# Swapping side chains on a minibinder for a Eubacteriales mobilization protein

The target is a mobilization protein from Eubacteriales, possibly a single domain of it: MANTIIYLQKHDIDNKTSLESAYAASYMQQQKAQDQVTNLSLQLKDLNQQIHYTGQYLSNKKTYTAFFNSKNKGLYRKNHASEIQAYETARDWLKQNLSEETIPSLKKLYEKKSSLQLSLNAFKYVLSDCKSQVHELDVVRQNVDSILNHQTPEYFKTSEQVL

The starting design is a 72-residue minibinder with three helices: MSFEIDEEEIFASMSPEDRKIFLAFEEALDAIVARYRKARAEGDPAEAMEVLAELQQNREQLEPFLARISSR

Modelled complex:
């Protein structure tokens, strides 16, 4: 109970309405930070897929060009099956999933990834703190409700104060 | 050639213009996080809320920045 009073004083909470407003605000902050983390994580997941297939496309392009220009394509494919399959799979994925007419460089994709990761890390830090704050306020709310159920006009240091 | 590029090598290979822009983003994020830590240490929930809004605004400006880098 002393920790509850110290918390209320530190945060300038002097009535139940202010306490409920502080909880609601902290819960809203947590929800906003969580939404950002979720959205950025999905963007990074999609970007990692793009990096993977762009890498496969670029790394197998020479082999595919040689296959396309070969005199015996059947034999060439048998000898380079995994490389040709990786190229074709990557090309098809990129064609279906990119709105741009040109494939961005792998370097530019990693620059984008670095920038998104910086933003994600900042939101993860804030989200972790918001979760702790919401938990602390929920504990304080429960303790205050216990005090008010014993009906005293004053915030007190003791939860057993009953009038 | 190589298809798994070290992020530090990518930063080192950026154009001077792109590097300056990226460092400015990193610096802005670091400043915002520092303001958040200060607001939490001082028990200032209104400031903490304002800083979260600023972090969201910084993120919203990230997409135009990435588009400019991609177009080069």
């Amino acid at each position: 109970m002393a920790n509850t009073i110290i918390y209320l004083q530190k945060h300038d909470i002097d009535n139940k309405t202010s306490l409920e407003s502080a909880y609601a605000a902290s819960y809203m902050q947590q929800q906003k930070a969580q939404d950002q983390v979720t959205n950025l994580s999905l963007q990074l997941k999609d970007l990692n897929q793009q990096i993977h297939y762009t890498g496969q496309y670029l790394s197998n392009k020479k082999t595919y060009t040689a296959f396309f220009n070969s005199k015996n394509k059947g034999l060439y494919r048998k000898n380079h099956a995994s490389e040709i399959q990786a190229y074709e799979t990557a090309r098809d994925w990129l064609k279906q999933n990119l709105s741009e007419e040109t494939i961005p460089s792998l370097k530019k994709l990693y620059e984008k990834k670095s920038s998104l990761q910086l933003s994600l890390n900042a939101f993860k830090y804030v989200l972790s703190d918001c979760k702790s704050q919401v938990h602390e306020l929920d504990v304080v709310r429960q303790n205050v409700d216990s005090i008010l159920n014993h009906q005293t006009p004053e915030y007190f240091k003791t939860s057993e104060q009953v009038l | 050639m190589s298809f798994e590029i070290d992020e530090e090598e990518i930063f080192a290979s950026m154009s001077p213009e792109d590097r300056k822009i990226f460092l400015a983003f990193e610096e802005a994020l670091d400043a915002i996080v520092a303001r958040y830590r200060k607001a939490r240490a001082e028990g200032d929930p209104a400031e903490a809320m304002e800083v979260l809004a600023e972090l969201q605004q910084n993120r919203e400006q990230l997409e135009p920045f990435l588009a400019r880098i991609s177009s080069r």

The site is helical and lies mainly along two stretches of the target, Gln29 to Leu40 and Lys107 to Gln133. It mixes hydrophobic residues such as Leu118, Ala122 and Phe123 with polar and charged neighbors.

Nothing here is measured in a lab: both the structures and the outcomes are computed predictions. Each step makes one or more swaps in the template, meaning the best binder design so far.

## Leu62→Phe

True or false: Leu62→Phe changes predicted binding very little. True, and the template stays.

On binder helix 3, Leu62 rests against target Ser115 and Leu116, whereas phenylalanine finds no lasting partner. Binder Arg59 loses its hydrogen bonds to the target while binder Phe25 and Gln56 gain packing, so the changes may offset each other.

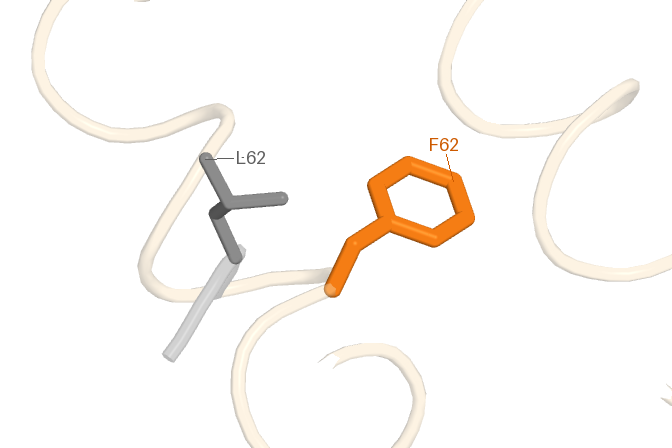
Leu62→Phe, with the old binder laid onto the new pose: the old side chain is gray, the new one orange, and target residues, otherwise blue, are too distant to draw. Throughout, dashed lines are the polar contacts of just the one model drawn; a bond that most other predictions lack is treated as absent in the text.

## Ile5→Val

If you try Ile5→Val, what would you anticipate? Essentially no change in predicted binding, so isoleucine stays.

Ile5, on binder helix 1, only grazes target Tyr110. The shorter valine has no consistent contact, but there seems to be little to lose.

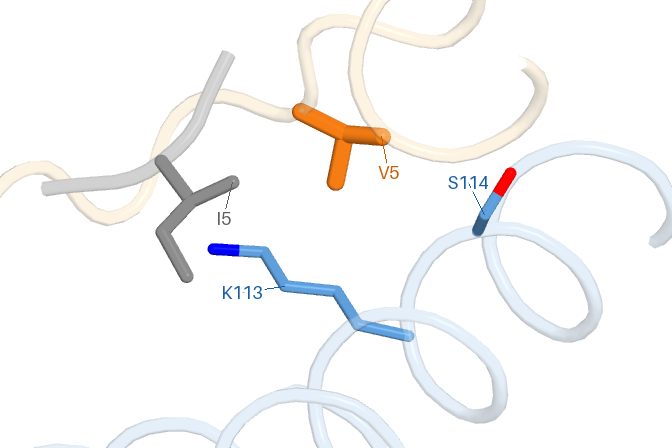
Ile5→Val near target Lys113 and Ser114, with the old binder laid onto the new pose.

## Ile32→Thr

Does Ile32→Thr make the binder stickier? No, it is predicted to be less sticky, and the swap is dropped.

Neither residue at this helix 2 position holds a contact with the target. Elsewhere, amid some gains, binder Arg59 leaves target Phe123 and binder Leu66 leaves target Leu116. A smaller, polar threonine may disturb the binder's own packing.

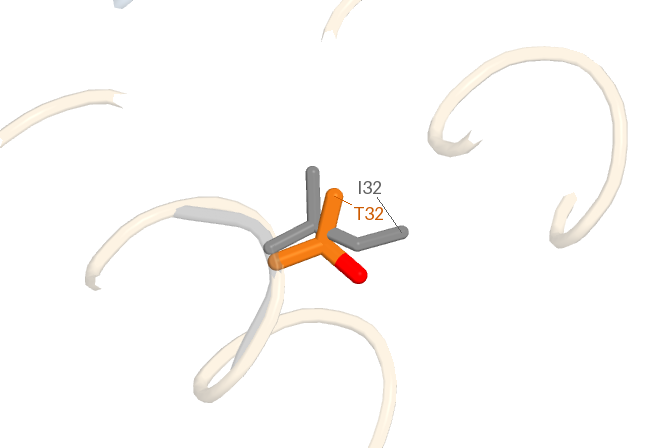
Ile32→Thr, with no target residue near enough to draw.

## Ile10→Ala/Ile69→Val/Ser70→Asn

In your opinion, does Ile10→Ala/Ile69→Val/Ser70→Asn push affinity up or down? Down, in the prediction, so none is kept.

In the template, Ile10 on helix 1 meets target Tyr110 and Glu111. On helix 3, Ile69 meets target Lys108 and Glu111, and Ser70 has no regular partner. The variant cannot be placed reliably on the target. Trimming both isoleucines could remove useful packing, but no single swap can be blamed.

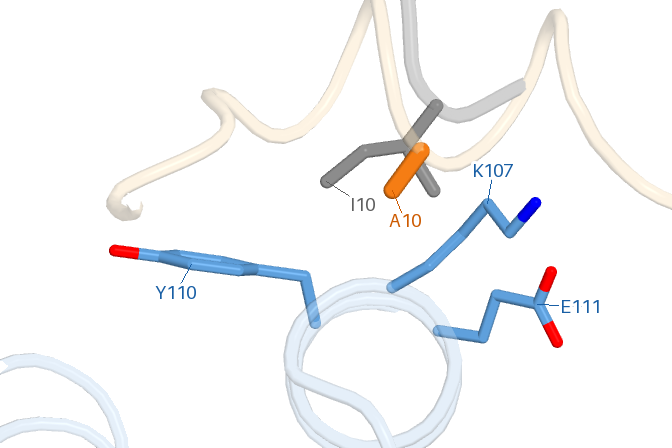
Ile10→Ala with target Lys107, Tyr110 and Glu111.

## Tyr36→Ala

Does Tyr36→Ala disrupt association with the target? Yes, modelled association is severely disrupted, and the template stands.

From binder helix 2, Tyr36 lies against target Tyr125, Val126 and Asp129 and hydrogen-bonds to that aspartate. Alanine has neither the ring nor the hydroxyl, and the binder's placement becomes uncertain. A methyl group is probably too little to cover this patch.

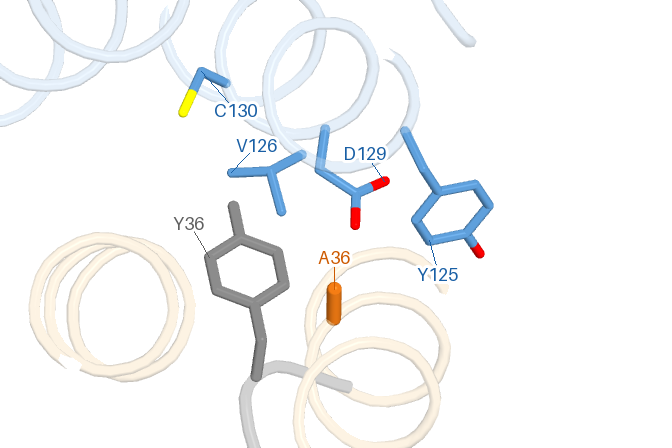
Tyr36→Ala with target Tyr125, Val126, Asp129 and Cys130.

## Tyr36→His/Arg40→Asn/Gln56→Ile

True or false: Tyr36→His/Arg40→Asn/Gln56→Ile makes very little difference. False; predicted binding improves, and this becomes the template.

On binder helix 2, His36 keeps tyrosine's packing against target Val126 but not its hydrogen bond to target Asp129. Asn40 gives up arginine's salt bridge to the same aspartate. On helix 3, Ile56 settles against target Gln36 and Phe123, which glutamine only brushes.

A hydrophobic side chain beside an aromatic ring is a plausible source of the gain, though this step cannot separate the three swaps.

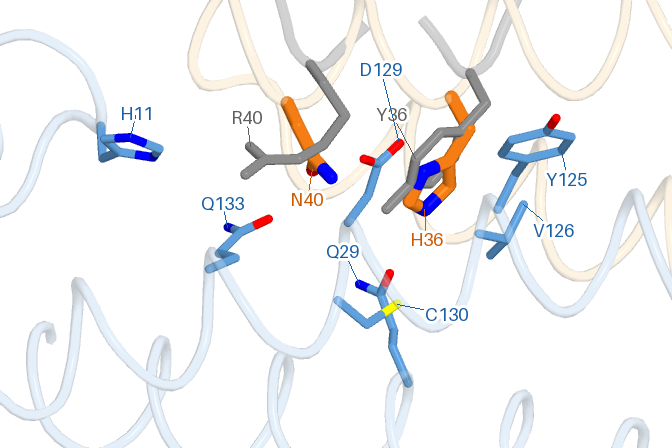
Tyr36→His/Arg40→Asn among target residues including Gln29, Val126, Asp129 and Gln133.

## Ser70→Asn

What would you anticipate from Ser70→Asn on its own? An improvement in predicted binding, and the swap joins the template.

Near the end of binder helix 3, Ser70 now touches target Lys108. Asparagine keeps that contact and adds a hydrogen bond to target Glu111, likely because its amide reaches farther. Binder Leu66 also picks up that glutamate. The same swap belongs to an earlier losing trio, a reminder that a group's outcome need not apply to each member.

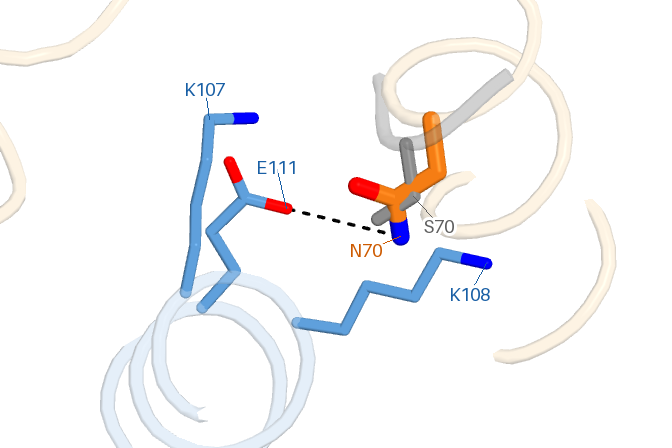
Ser70→Asn with target Lys107, Lys108 and Glu111.

## Met1→Val

Does Met1→Val make the binder stickier? No, it is modelled as about equally sticky, and methionine stays.

Neither residue at the binder's N-terminal tip engages the target, and the other contacts are unchanged.

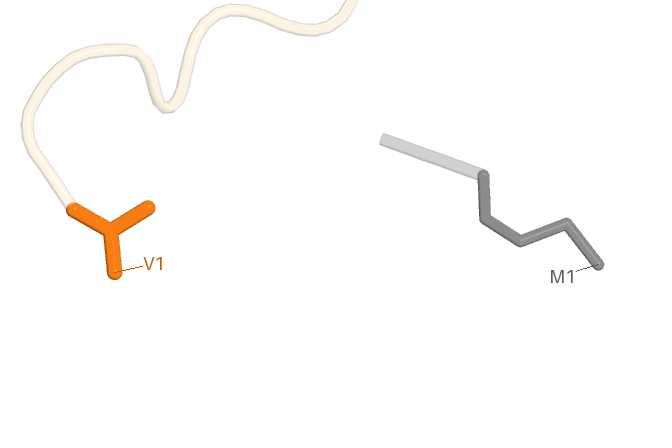
Met1→Val, with the old binder laid onto the new pose and no target residue in range.

## Phe3→Leu/Met49→Gly/Leu62→Phe

Which way do you think Phe3→Leu/Met49→Gly/Leu62→Phe pushes affinity? Far down, by prediction, so the template is unchanged.

Binder Leu3 gains a contact with target Ile51, and binder Phe62 leans on target Ser115. On helix 3, however, Met49 covers target Met28 and Gln29, while glycine hardly reaches the latter. Glycine also tends to destabilize helices, making it the leading suspect, although it is not tested alone.

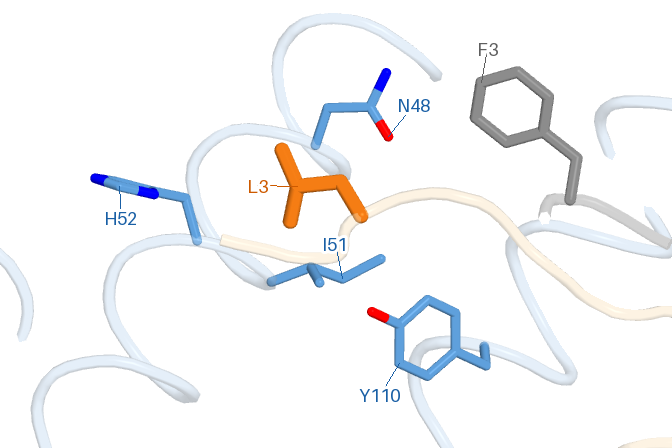
Phe3→Leu near target Asn48, Ile51, His52 and Tyr110, with the old binder laid onto the new pose.

## Pro45→Thr/Arg59→Lys/Leu62→Phe

Does Pro45→Thr/Arg59→Lys/Leu62→Phe disrupt association? Yes, the predicted disruption is large, and all three are discarded.

All sit on binder helix 3. Arg59 hydrogen-bonds to target Gln36, Asn39 and Gln43; lysine loses those bonds while still touching target Leu40 and Phe123. Thr45 gains target Ala25 and a hydrogen bond to target Gln133, and Phe62 meets target Ser115. Arginine's broad guanidinium group may serve the cluster of amides better than lysine's amine.

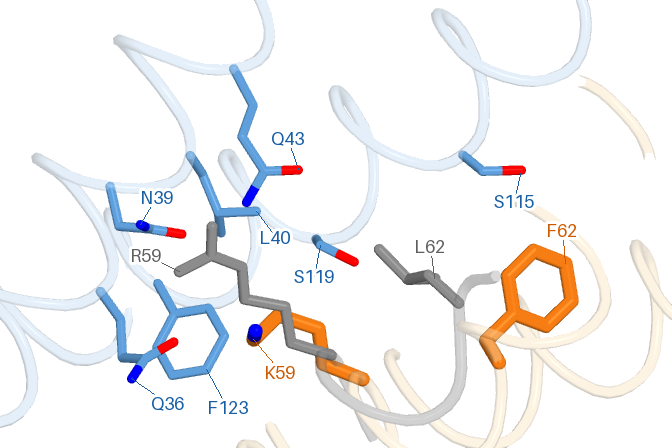
Arg59→Lys/Leu62→Phe with target residues including Gln36, Asn39, Gln43 and Ser115.

## Ala53→Asp

True or false: Ala53→Asp changes binding very little. False; computed binding deteriorates sharply, and alanine stays.

Ala53, on binder helix 3, has no stable target contact, whereas aspartate forms a salt bridge with target Lys32. Meanwhile, binder Arg59 loses its bond to target Gln43, and binder Phe25 and Leu66 lose some packing. Aspartate is a poor helix former and costly to strip of water, which may outweigh the new charge pair.

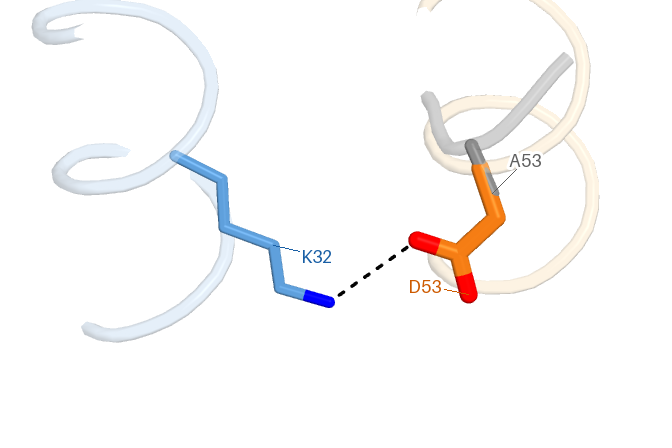
Ala53→Asp with target Lys32.

## Ser13→Thr

If you try Ser13→Thr, what outcome would you expect? Essentially no predicted change, so serine remains.

Both small hydroxyl side chains merely skim target Lys107 from binder helix 1, and the extra methyl finds nothing new.

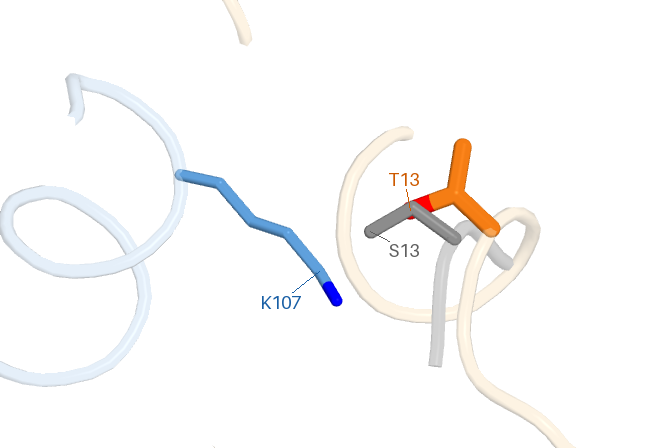
Ser13→Thr with target Lys107.

## Ser2→Lys/Arg59→Lys/Leu66→Ile

Does Ser2→Lys/Arg59→Lys/Leu66→Ile make the binder stickier? No, it is predicted to be far less sticky, and the template holds.

Binder position 2 stays off the target. Binder Lys59 bonds to target Gln36 and Asn39 this time, but misses Gln43. Binder Ile66 keeps target Lys112 and trades Glu111 for Ser115. Losing arginine may again matter, yet these modest contact changes do not fully explain so large a drop.

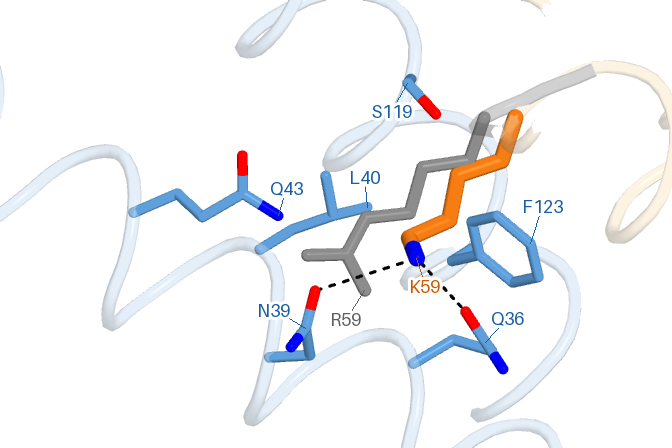
Arg59→Lys with target residues including Gln36, Asn39, Gln43 and Phe123.

## His36→Tyr/Arg59→Tyr/Asn70→Arg

Would you say His36→Tyr/Arg59→Tyr/Asn70→Arg moves affinity up or down? Predicted affinity goes steeply down, so nothing carries forward.

Each swap replaces a hydrogen-bonding binder residue: His36 bonds to target Gln29, Arg59 to the target's amide cluster, and Asn70 to target Glu111. No dependable arrangement emerges for the variant. Since tyrosine at 36 is workable in the starting design, the other two swaps look more suspect.

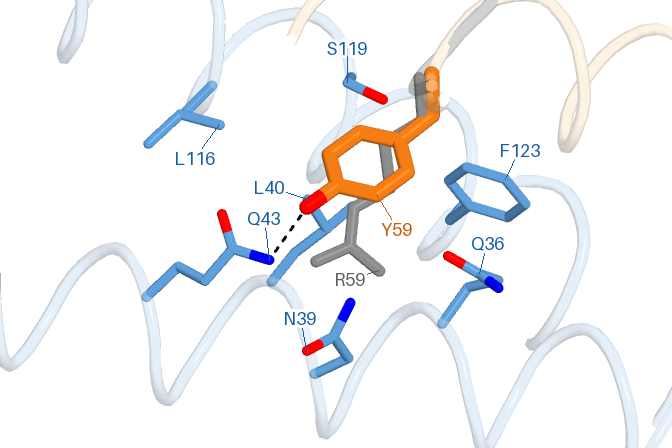
Arg59→Tyr with target residues including Gln36, Asn39, Leu40 and Gln43.

## Glu26→Met/Leu66→Thr/Ile69→His

Does Glu26→Met/Leu66→Thr/Ile69→His disrupt association? Yes, modelled association weakens, and the swaps are set aside.

Binder Met26, like the glutamate before it, lies against target Leu118. Binder Leu66 covers target Glu111 and Lys112, but threonine scarcely reaches the lysine; position 69 stays marginal. The salt bridge from binder Glu63 to target Lys112 also disappears. Leucine may better suit the hydrocarbon stems of these charged residues.

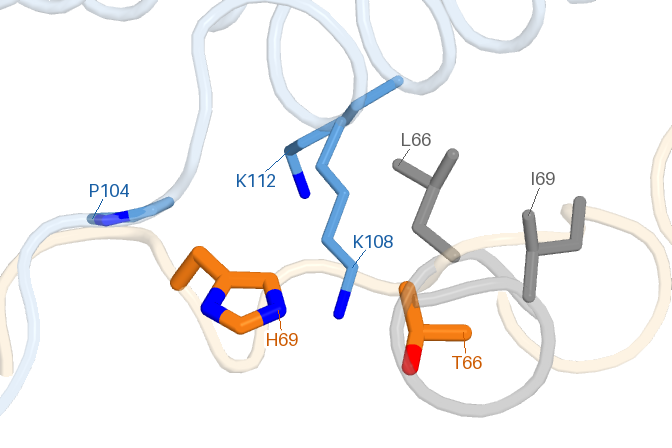
Leu66→Thr/Ile69→His near target Pro104, Lys108 and Lys112, with the old binder laid onto the new pose.

## Ile56→Gln

True or false: Ile56→Gln leaves binding much as it is. False; predicted binding deteriorates greatly, and isoleucine is retained.

This reversal isolates one member of the earlier winning trio and shows that it matters in the present template. Both side chains contact target Gln36 and Phe123, so the difference probably lies in chemistry: burying hydrocarbon against phenylalanine is more favorable than burying a polar amide.

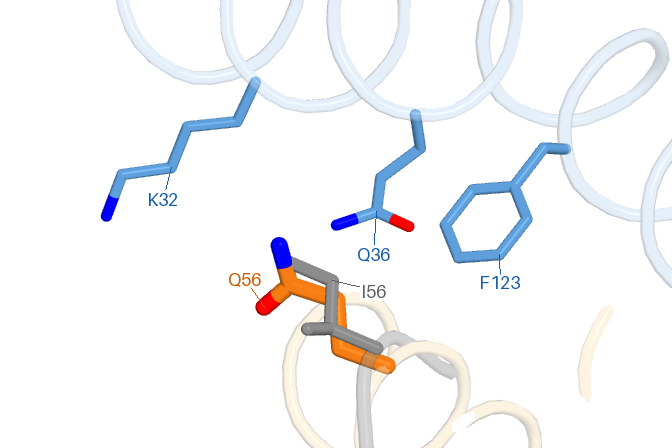
Ile56→Gln with target Lys32, Gln36 and Phe123.

## Leu62→Glu

What would you anticipate from Leu62→Glu? A large decline in predicted binding, so leucine stays.

Binder Leu62 now only brushes target Ser115, Leu116 and Ser119, yet with glutamate the complex has no trustworthy pose. Because phenylalanine is tolerated in the starting design, the trouble is more likely a charge in a sheltered spot than a need for leucine's exact shape.

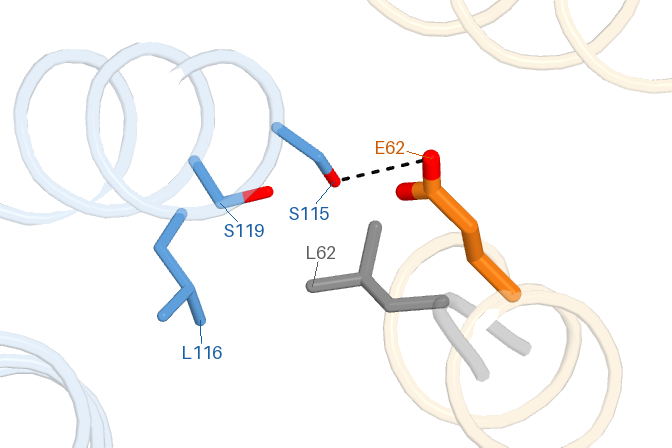
Leu62→Glu with target Ser115, Leu116 and Ser119.

## Gly43→Ala

Does Gly43→Ala make the binder stickier? No, it is computed to be much less sticky, and glycine remains.

Gly43 sits in the loop between binder helices 2 and 3, just grazing target His11. The alanine variant cannot be positioned with confidence. So faint a contact explains little; the turn may need backbone angles that favor glycine, or lack room for a methyl.

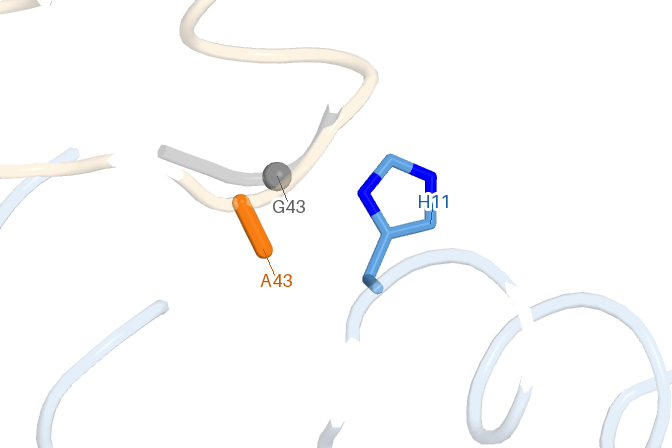
Gly43→Ala near target His11, with the variant laid onto the earlier design's pose.

## Phe22→Tyr/Ala41→Val/Ile69→Met

What is your view: does Phe22→Tyr/Ala41→Val/Ile69→Met push affinity up or down? Down, according to the prediction, and the template is kept.

On binder helix 2, Phe22 lies across target Ser114, Ser115 and Leu118. Tyrosine adds a hydrogen bond to the first serine but leaves the second. Binder Val41 bonds through its backbone to target Lys10, and binder Met69 meets target Glu111. Lost packing at binder Leu52 and Leu66 may outweigh these gains, but the cause is unresolved.

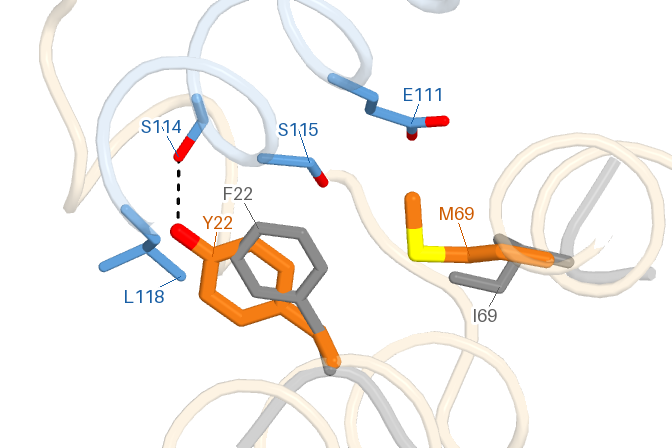
Phe22→Tyr/Ile69→Met with target Glu111, Ser114, Ser115 and Leu118.

## What this target wants

The best design carries Tyr36→His/Arg40→Asn/Gln56→Ile/Ser70→Asn. Its interface is confidently modelled, and it is predicted to bind far better than the start.

Its sequence is: MSFEIDEEEIFASMSPEDRKIFLAFEEALDAIVARHRKANAEGDPAEAMEVLAELIQNREQLEPFLARINSR

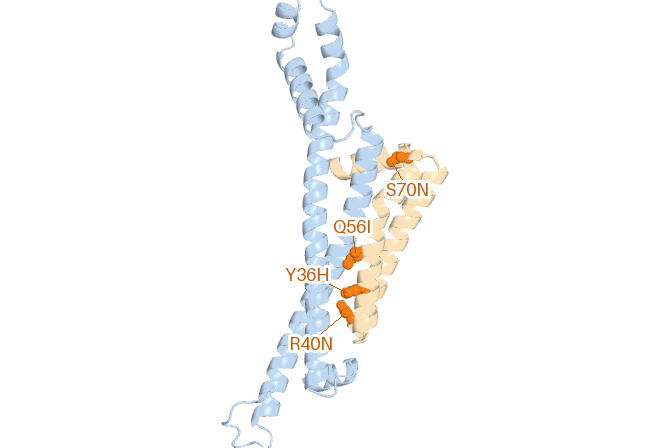
The whole final complex, with the target pale blue, the binder pale orange and side chains that differ from the start as orange spheres.

The predictions favor a hydrophobic center. Binder Phe22, Phe25, Leu29, Val33, Leu52, Leu55 and Ile56 cover the target surface around Leu118, Ala122 and Phe123, with the most direct evidence for isoleucine at 56. Binder Ile10, Met49 and Leu66 extend the packing, though they are only changed in groups.

Around that center, they favor well-placed polar groups on the binder: asparagine at 70 for target Glu111, a ring such as histidine or tyrosine at 36 beside target Val126, and probably arginine at 59 for target Gln36, Asn39 and Gln43. Every replacement of that arginine fares far worse, but always alongside other swaps.

They disfavor acidic residues at binder positions 53 and 62, threonine at 32, and alanine at 36 or 43. Several of these positions hardly touch the target, so a residue with little contact is not necessarily free to change.